Researcher: The target is a secreted protein from Actinomycetes, with this sequence: MRGLWRRLTGAAELPEGFTGELDAEEHVLAVGGELVATTAGLWLPGLGRVGWHLISKATWGNGVLTVVVAEQTGQAGQAVLLTDQSPRRYPLERPGRLPEAVHRKVTGSITARHRHELPGGAAWFVQRRVPGRDGVVLQVRADPGTDAQAVAELAARVSAKLPLS

The starting design is an 81-residue minibinder: NLTEEEKERKERNEFFKEQGEKLLKAFKDELEKKGYSEEVIEKIVKEYKEGTDIDSKNLPAEKQQELLSIVFSALFNLIIQ

Here is the predicted structure of the unmutated complex.
């Protein structure tokens, strides 16, 4: 029955080992290998669902999807302080439409961005849409070596003057 | 008796009213920095003032993000002066 269903419908199926529970209004956009892109985020093996607003970068090349996930490491005023984790590499022999969906959702979550030099380096200040929420949040991601106090102080000042929700 | 949130919103509104011409100048300066010609800059500024939201102009999403990022950079630079 399953094999016949696949032949008749041509529908993309969730990966066989997928154990995630999609939310009621969460819809699958694409599947590639063990990765599932939905309206709420990217499901990664061993990590669960990562919201589109917590993916700093995703690149597709040479048969590999490389994903940089950000972790919240603080808050400064209304600004969320994020730190990028090491890149995660996902070889996809049959990528389908997954790389396109990931690119569209990640870039679509970014409303505006500004890069600013700070003592010791620089930081990205990003106005980001969060799935299921109105308005934008201010995210700040400093390069390694950037003065953390300077980042936090500037992020707080900027967040106080922005029309954030 | 304003809440902290209401006080912050009032301060933001007053900032924009007082800084309107400075913000416009900063926006034009950022457009020049990105390489836009004076003629294109005046068109962009006019369309931005006339539109209620850049998103409603049917620009490609990438162009909307670019323009909103230029606005953000202009505002950012004004805030930190």
């Amino acid at each position: 029955m399953r094999g016949l269903w696949r032949r008749l419908t041509g529908a993309a199926e969730l990966p066989e080992g997928f154990t995630g529970e999609l939310d009621a209004e969460e819809h699958v956009l694409a599947v590639g290998g063990e990765l599932v892109a939905t309206t709420a985020g990217l499901w990664l093996p061993g990590l669960g669902r990562v919201g589109w607003h917590l993916i700093s970068k995703a690149t597709w090349g040479n048969g590999v999807l490389t994903v940089v996930v950000a972790e919240q490491t603080g808050q400064a005023g209304q600004a969320v302080l994020l730190t990028d984790q090491s890149p995660r590499r996902y070889p996809l022999e049959r990528p389908g439409r997954l790389p396109e969906a990931v690119h569209r959702k990640v870039t679509g979550s970014i409303t505006a961005r500004h890069r600013h030099e700070l003592p010791g380096g620089a930081a990205w200040f990003v106005q980001r849409r969060v799935p299921g929420r109105d308005g934008v949040v201010l995210q700040v991601r400093a390069d390694p070596g950037t003065d953390a106090q300077a980042v936090a102080e500037l992020a707080a000042r900027v967040s106080a003057k922005l029309p954030l929700s | 008796n304003l809440t902290e949130e209401e006080k912050e919103r009032k301060e933001r509104n007053e900032f924009f009213k007082e800084q309107g011409e400075k913000l416009l100048k900063a926006f034009k300066d950022e457009l020049e920095k990105k390489g836009y010609s004076e003629e294109v800059i005046e068109k962009i500024v006019k369309e931005y003032k006339e539109g209620t939201d850049i998103d409603s102009k049917n620009l490609p999403a990438e162009k909307q993000q670019e323009l909103l990022s230029i606005v953000f950079s202009a505002l950012f630079n004004l805030i930190i002066q």

Where do they meet?

Modeller: The binder's third helix lies across a target surface formed by strand residues Ile110 to His116, Phe125 and Gln127, together with Leu154, Val158, Lys161 and Leu162. Residues numbered 100 or above are always the target's, and mutations are always in the binder. Every structure here, and every gain, loss or unchanged result, is a computational estimate rather than a measurement.

Researcher: Ala26 in the first helix and Ser56 in a loop have no lasting target contact. Is binding lost with Ala26Leu and Ser56Lys?

Modeller: No, a gain is predicted, and this variant becomes the incumbent, the design that further mutations build on. Neither new residue settles against the target, so the contacts don't explain the gain.

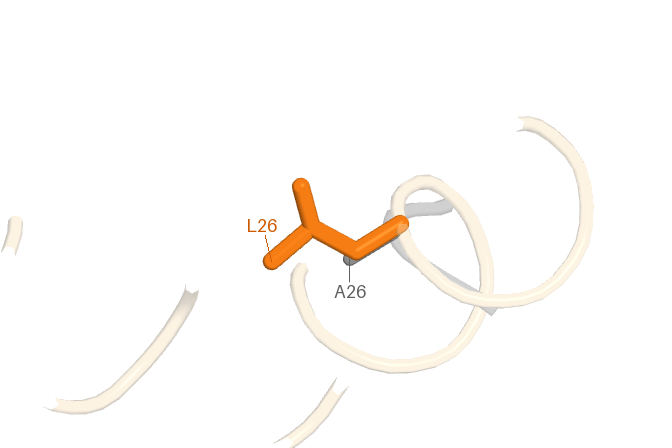
Ala26Leu, with the old side chain gray and the new one orange; target residues, blue in close-ups, are too distant to appear. Only one of the repeated predictions is pictured each time, with dashes for its possible hydrogen bonds; the text goes by what most predictions agree on, which may be fewer bonds.

Researcher: Phe76 rests against His114, His116, Phe125, Leu154 and Val158. Ile79 touches Val158, Lys161 and Leu162, and its backbone hydrogen-bonds to Arg157. Do Phe76Glu and Ile79Glu help or hurt?

Modeller: They hurt badly in the prediction, leaving no reliable binding arrangement. Burying carboxylates against this largely nonpolar patch is probably too costly.

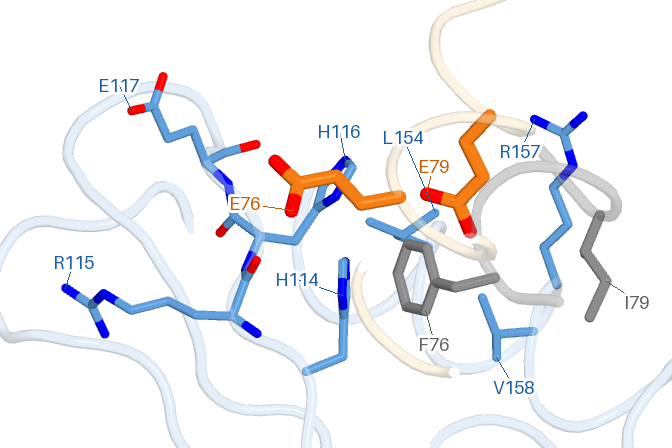
Phe76Glu and Ile79Glu overlaid on the incumbent's pose, near target His114, His116 and Val158.

Researcher: Gln65 touches Ile110 and hydrogen-bonds to the backbones of Thr107 and Ile110. Does Gln65Tyr, with Ile79Leu, strengthen binding?

Modeller: No, predicted binding gets much weaker. The binder shifts: Tyr65 meets Thr111, Arg129, Gly135 and Val136, while Leu79 only grazes Val158. Binder Tyr48 and Glu62 gain contacts, but Ser69 and Ser73 lose their hydrogen bonds to the target strand, apparently a poor trade.

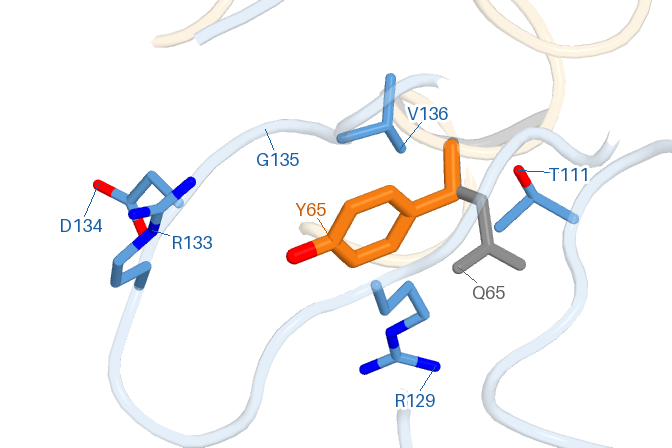
Gln65Tyr, with the old binder overlaid on the new pose, near target Thr111, Arg129 and Val136.

Researcher: Back at the patch around Val158, Phe76Tyr with Ile79His would impair recognition. True?

Modeller: True, modelled recognition is severely impaired, and no dependable pose emerges. Both mutations add polar groups that may lack partners there, though their effects can't be separated.

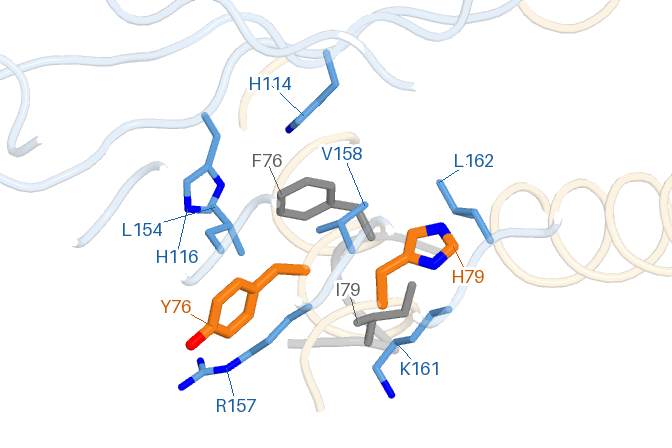
Phe76Tyr and Ile79His beside target His114, His116, Val158 and Lys161.

Researcher: Ile80's backbone hydrogen-bonds to Arg157, a turn beyond Phe76. Is binding lost with Phe76Lys and Ile80Lys?

Modeller: Yes, computed binding declines steeply, with no credible pose. Lys76 would put charge where the ring was buried, and Lys80 might be repelled by Arg157.

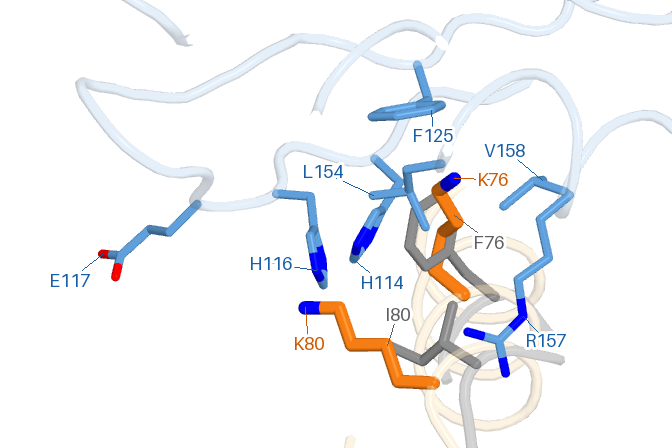
Phe76Lys and Ile80Lys overlaid on the incumbent's pose, near target Phe125, Leu154 and Arg157.

Researcher: Leu75 leans on Leu162. Does Leu75Phe, together with Phe76Asn, help or hurt?

Modeller: It is predicted to hurt greatly, and the binder can't be placed with confidence. Small, polar asparagine probably fills Phe76's space poorly, and a ring next door doesn't make up for it.

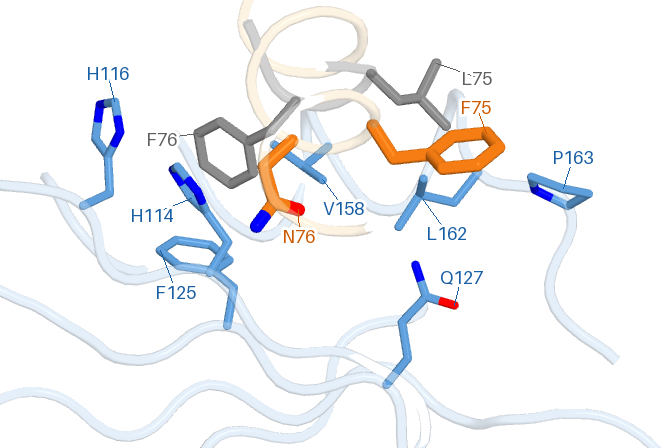
Leu75Phe and Phe76Asn overlaid on the incumbent's pose, near target His114, Phe125 and Leu162.

Researcher: Phe72 sits among Ala112, Arg113, His114, Phe125, Gln127 and Leu162, while Gln81 just brushes Arg157. Do Phe72Tyr and Gln81Asp strengthen binding?

Modeller: No, modelled binding gets weaker. Both new residues keep the same neighbours, but binder Ser69 loses contact with Ala112. The added hydroxyl may be awkward to accommodate in a snug site.

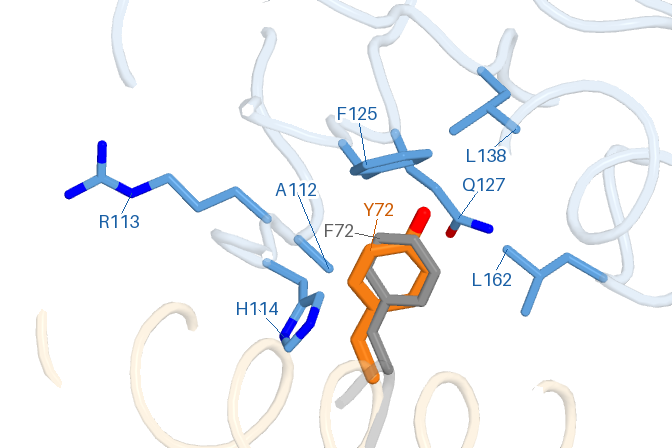
Phe72Tyr among target Ala112, His114, Phe125 and Gln127.

Researcher: Phe72Asp in that same site, with Ile79Val beside Val158, would impair recognition. True?

Modeller: True, a severe impairment is predicted, with no trustworthy pose. Exchanging a buried ring for a short, charged side chain is the likelier cause, though valine's smaller size may contribute.

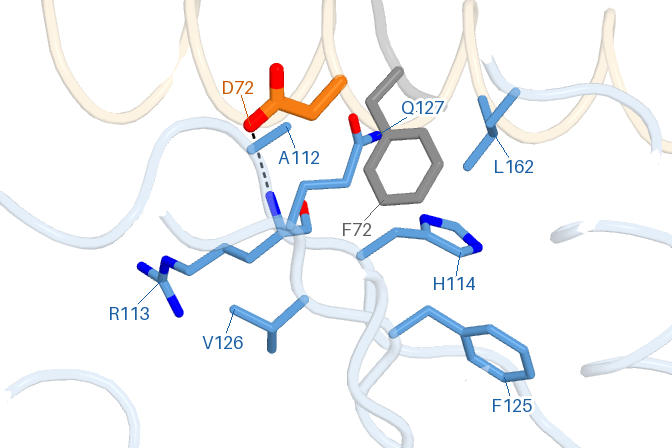
Phe72Asp among target Ala112, Phe125, Gln127 and Leu162.

Researcher: Phe76 and Ile79 both touch Val158. Is binding lost with Phe76Ile and Ile79Glu?

Modeller: Yes, expected binding falls sharply. Ile76 still reaches His114, Phe125 and Val158, but not His116 or Leu154, and Glu79 keeps only Lys161. Thinner nonpolar packing across both positions is a plausible reason.

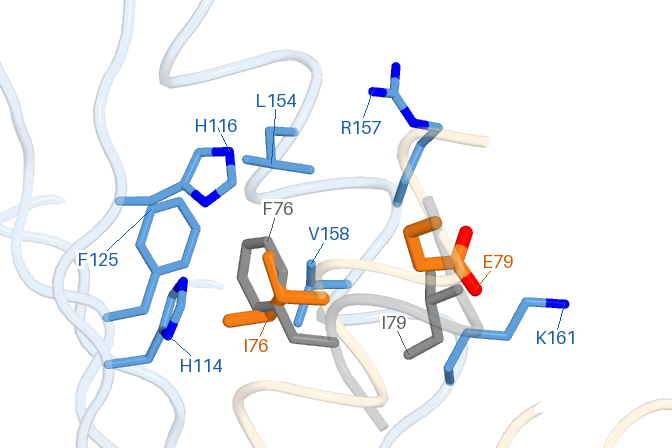
Phe76Ile and Ile79Glu near target His114, Phe125, Val158 and Lys161.

Researcher: With Gln65 bonded to the target backbone and Phe72 against Phe125, do Gln65Met and Phe72Tyr help or hurt?

Modeller: They hurt predicted binding. Met65 touches Ile110 without glutamine's hydrogen bonds. Tyr72 keeps the ring's contacts, but Ser69 again parts from Ala112. Both Tyr72 variants fare worse, which casts suspicion on the hydroxyl without isolating it.

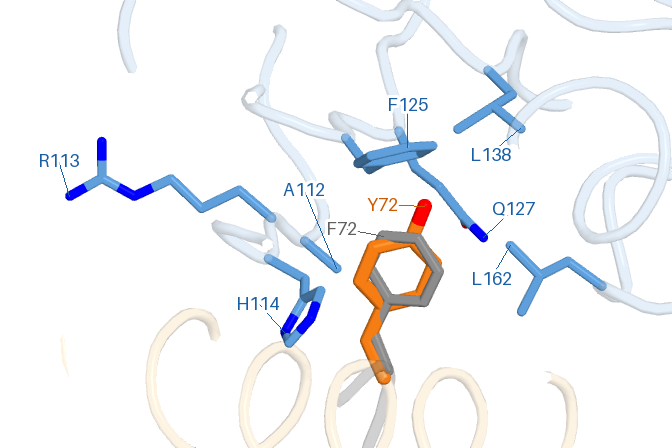
Phe72Tyr beside target Arg113, Phe125, Leu138 and Leu162.

Researcher: Leu68 skims Thr111 and Ala112, and Phe76 lies against His114 and His116. Do Leu68Arg and Phe76Trp strengthen binding?

Modeller: No, computed binding stays about the same, so the incumbent stands. Trp76 keeps phenylalanine's contacts and hydrogen-bonds to both histidines. Arg68 touches Thr111 and bonds to its backbone, while Ser73 loses its packing against His114. A larger ring seems to fit, but the new bonds may only replace those made with water.

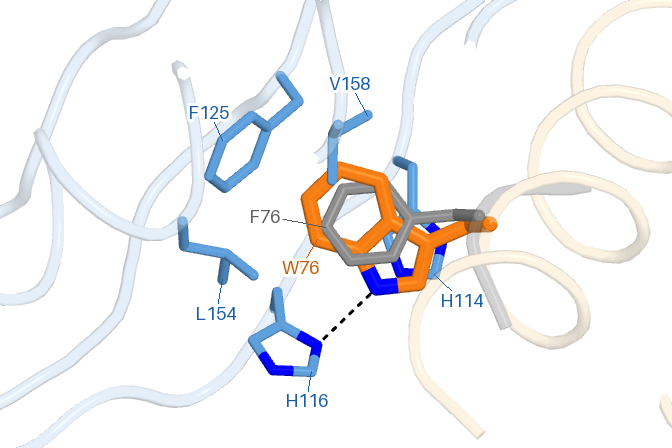
Phe76Trp among target His114, His116, Phe125, Leu154 and Val158.

Researcher: Ser69 touches Ala112 and hydrogen-bonds to Arg113's backbone. Ser69Gly, with Leu68Asn beside it, would impair recognition. True?

Modeller: True, predicted recognition suffers greatly. Asn68 remains marginal, and Gly69 hardly reaches Ala112 or Arg113. Glycine removes the bonding hydroxyl, and both replacements may destabilize the helix.

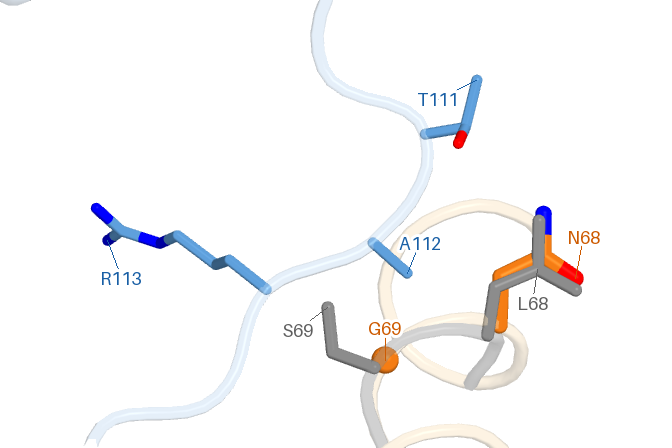
Ser69Gly and Leu68Asn opposite target Thr111, Ala112 and Arg113.

Researcher: Ser69 and Phe72 both contact Ala112 and Arg113. Is binding lost with Ser69Glu and Phe72His?

Modeller: Yes, modelled binding declines heavily. Glu69 forms a salt bridge with Arg113, but His72 retains only Ala112, and contacts rearrange along the helix. The charge pair apparently can't replace the serine's bond and the ring's packing.

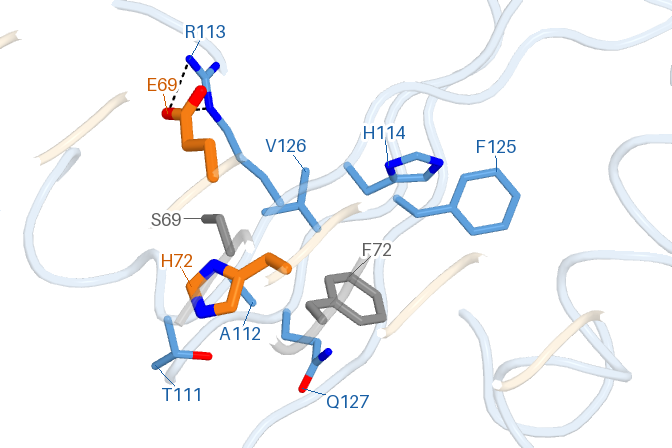
Ser69Glu and Phe72His near target Ala112, Arg113 and Phe125.

Researcher: Ile70 and Asn77, in the third helix, make no consistent target contact. Do Ile70Glu and Asn77Leu help or hurt?

Modeller: They help, by the prediction, and this variant becomes the incumbent. Glu70 stays clear of the target, and Leu77 only brushes His114 and His116. In the binder's first helix, Glu5 and Glu8 gain salt bridges to Arg104, although Glu5 also nears the like-charged Glu100. The benefit may be indirect, and neither mutation can be credited alone.

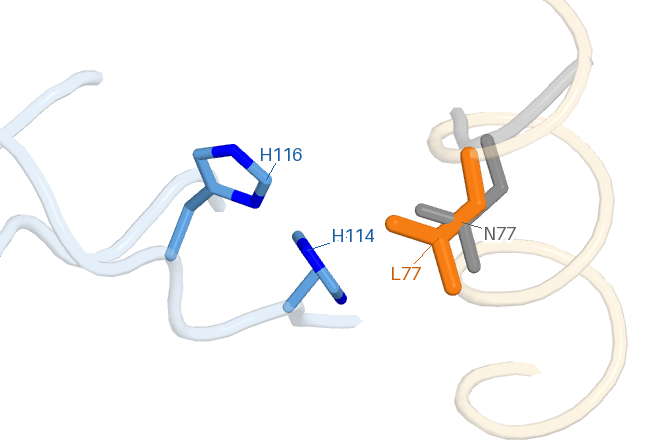
Asn77Leu near target His114 and His116.

Researcher: In this incumbent, Gln64 has no regular target partner, and Ser69 still bonds to Arg113's backbone. Do Gln64Tyr and Ser69Thr strengthen binding?

Modeller: No, binding is expected to weaken. Tyr64 finds no partner, Thr69 keeps the bond, and the first helix's contacts reshuffle around Thr111 and Val136. Threonine's branching may suit this helical position less well, but the contacts offer no clear explanation.

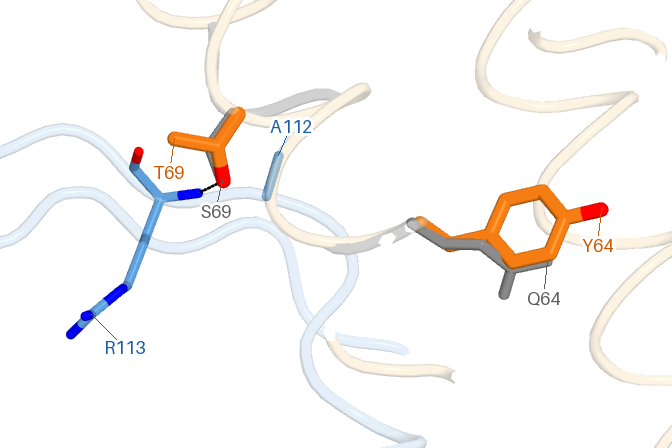
Gln64Tyr and Ser69Thr with target Ala112 and Arg113.

Researcher: Glu8 forms salt bridges with Arg104 and Lys105, while Leu68 grazes Thr111 and Ala112. Glu8His with Leu68Phe would impair recognition. True?

Modeller: True, computed recognition is impaired. Phe68 settles against Thr111, but His8 holds no steady contact, and binder Glu5 also loses its bridge to Arg104. The lost charge pairs probably outweigh the added packing.

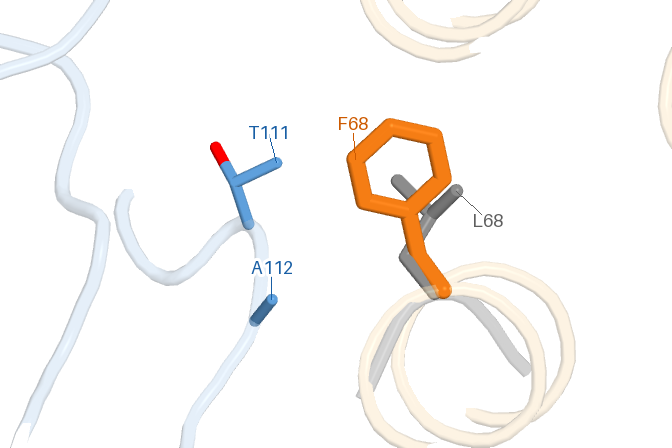
Leu68Phe beside target Thr111 and Ala112.

Researcher: Ala74 has no stable target contact, unlike Ser69 with its bond to Arg113. Is binding lost with Ser69Thr and Ala74Leu?

Modeller: Yes, predicted binding declines. Thr69 keeps the bond and Leu74 gains nothing, while binder Glu5 loses Arg104 and Gln19 loses Thr111. Both Thr69 variants do worse, suggesting a preference for serine, though each carries another mutation.

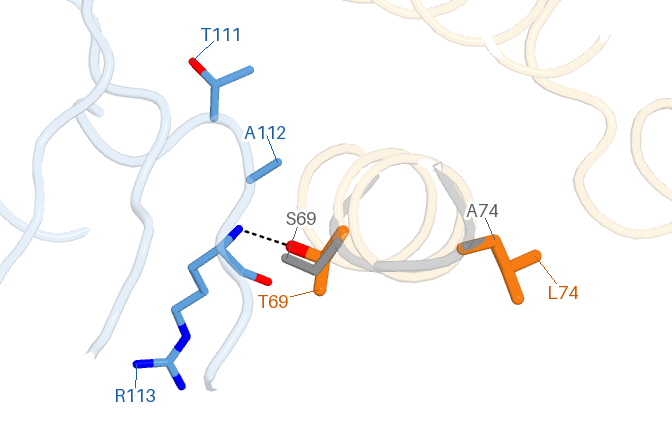
Ser69Thr and Ala74Leu with target Thr111, Ala112 and Arg113.

Researcher: Binder Phe15 now lies against Thr111, Arg129, Gly135 and Val136, and Phe76 keeps its original neighbours. Do Phe15Thr and Phe76Leu help or hurt?

Modeller: Neither; modelled binding is about level, and the incumbent stays. Thr15 keeps only Arg129, while Leu76 touches His114, Phe125 and Val158. Leucine may supply enough nonpolar surface, perhaps aided by new contacts from binder Glu4, Glu5 and Gln19. Ile76 has the same partners, so that variant's large predicted loss may owe more to Glu79 or to isoleucine's shape.

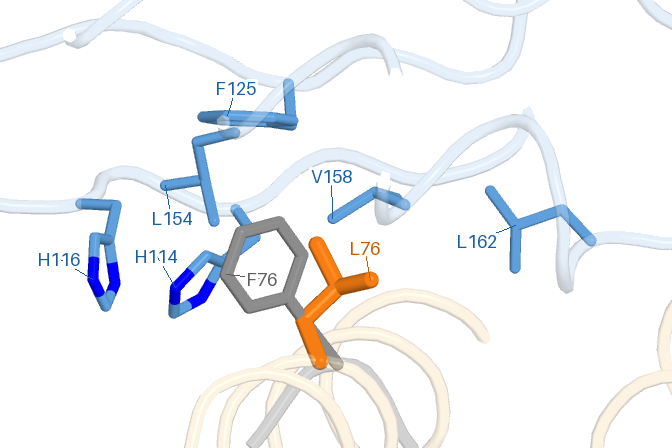
Phe76Leu among target His114, Phe125 and Val158.

Researcher: Which design comes out best overall?

Modeller: The incumbent carrying Ala26Leu, Ser56Lys, Ile70Glu and Asn77Leu. It is predicted to bind far better than the starting design, with a confidently modelled interface in which Leu26 now touches Pro163. Its sequence is: NLTEEEKERKERNEFFKEQGEKLLKLFKDELEKKGYSEEVIEKIVKEYKEGTDIDKKNLPAEKQQELLSEVFSALFLLIIQ

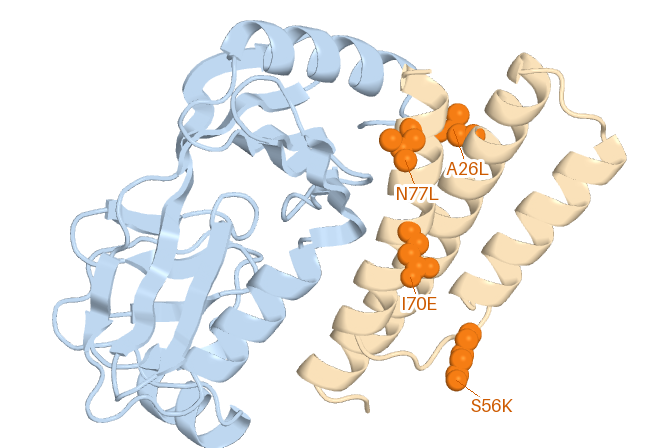
The final complex, with the target pale blue, the binder pale orange and side chains that differ from the start as orange spheres.

Researcher: What does this target want from a binder?

Modeller: The predictions favor a helix with a nonpolar face against the surface around target His114, Phe125 and Val158. On the binder, that means phenylalanine at 72, isoleucine at 79 and a sizeable hydrophobic residue at 76, where phenylalanine serves and tryptophan or leucine appears tolerated. Alongside these, they favor Ser69 and Ser73 hydrogen-bonding to the target strand, Gln65 beside Ile110, and first-helix glutamates facing Arg104 and Lys105.

They disfavor charged or small polar residues at 72 and 76, and variants with tyrosine at either position, or with Ser69 or Ile79 replaced, all fare worse. Since the mutations come in pairs, these individual preferences remain inferences. Both predicted gains come from leaving the central contacts in place and changing positions that previously had no steady hold on the target.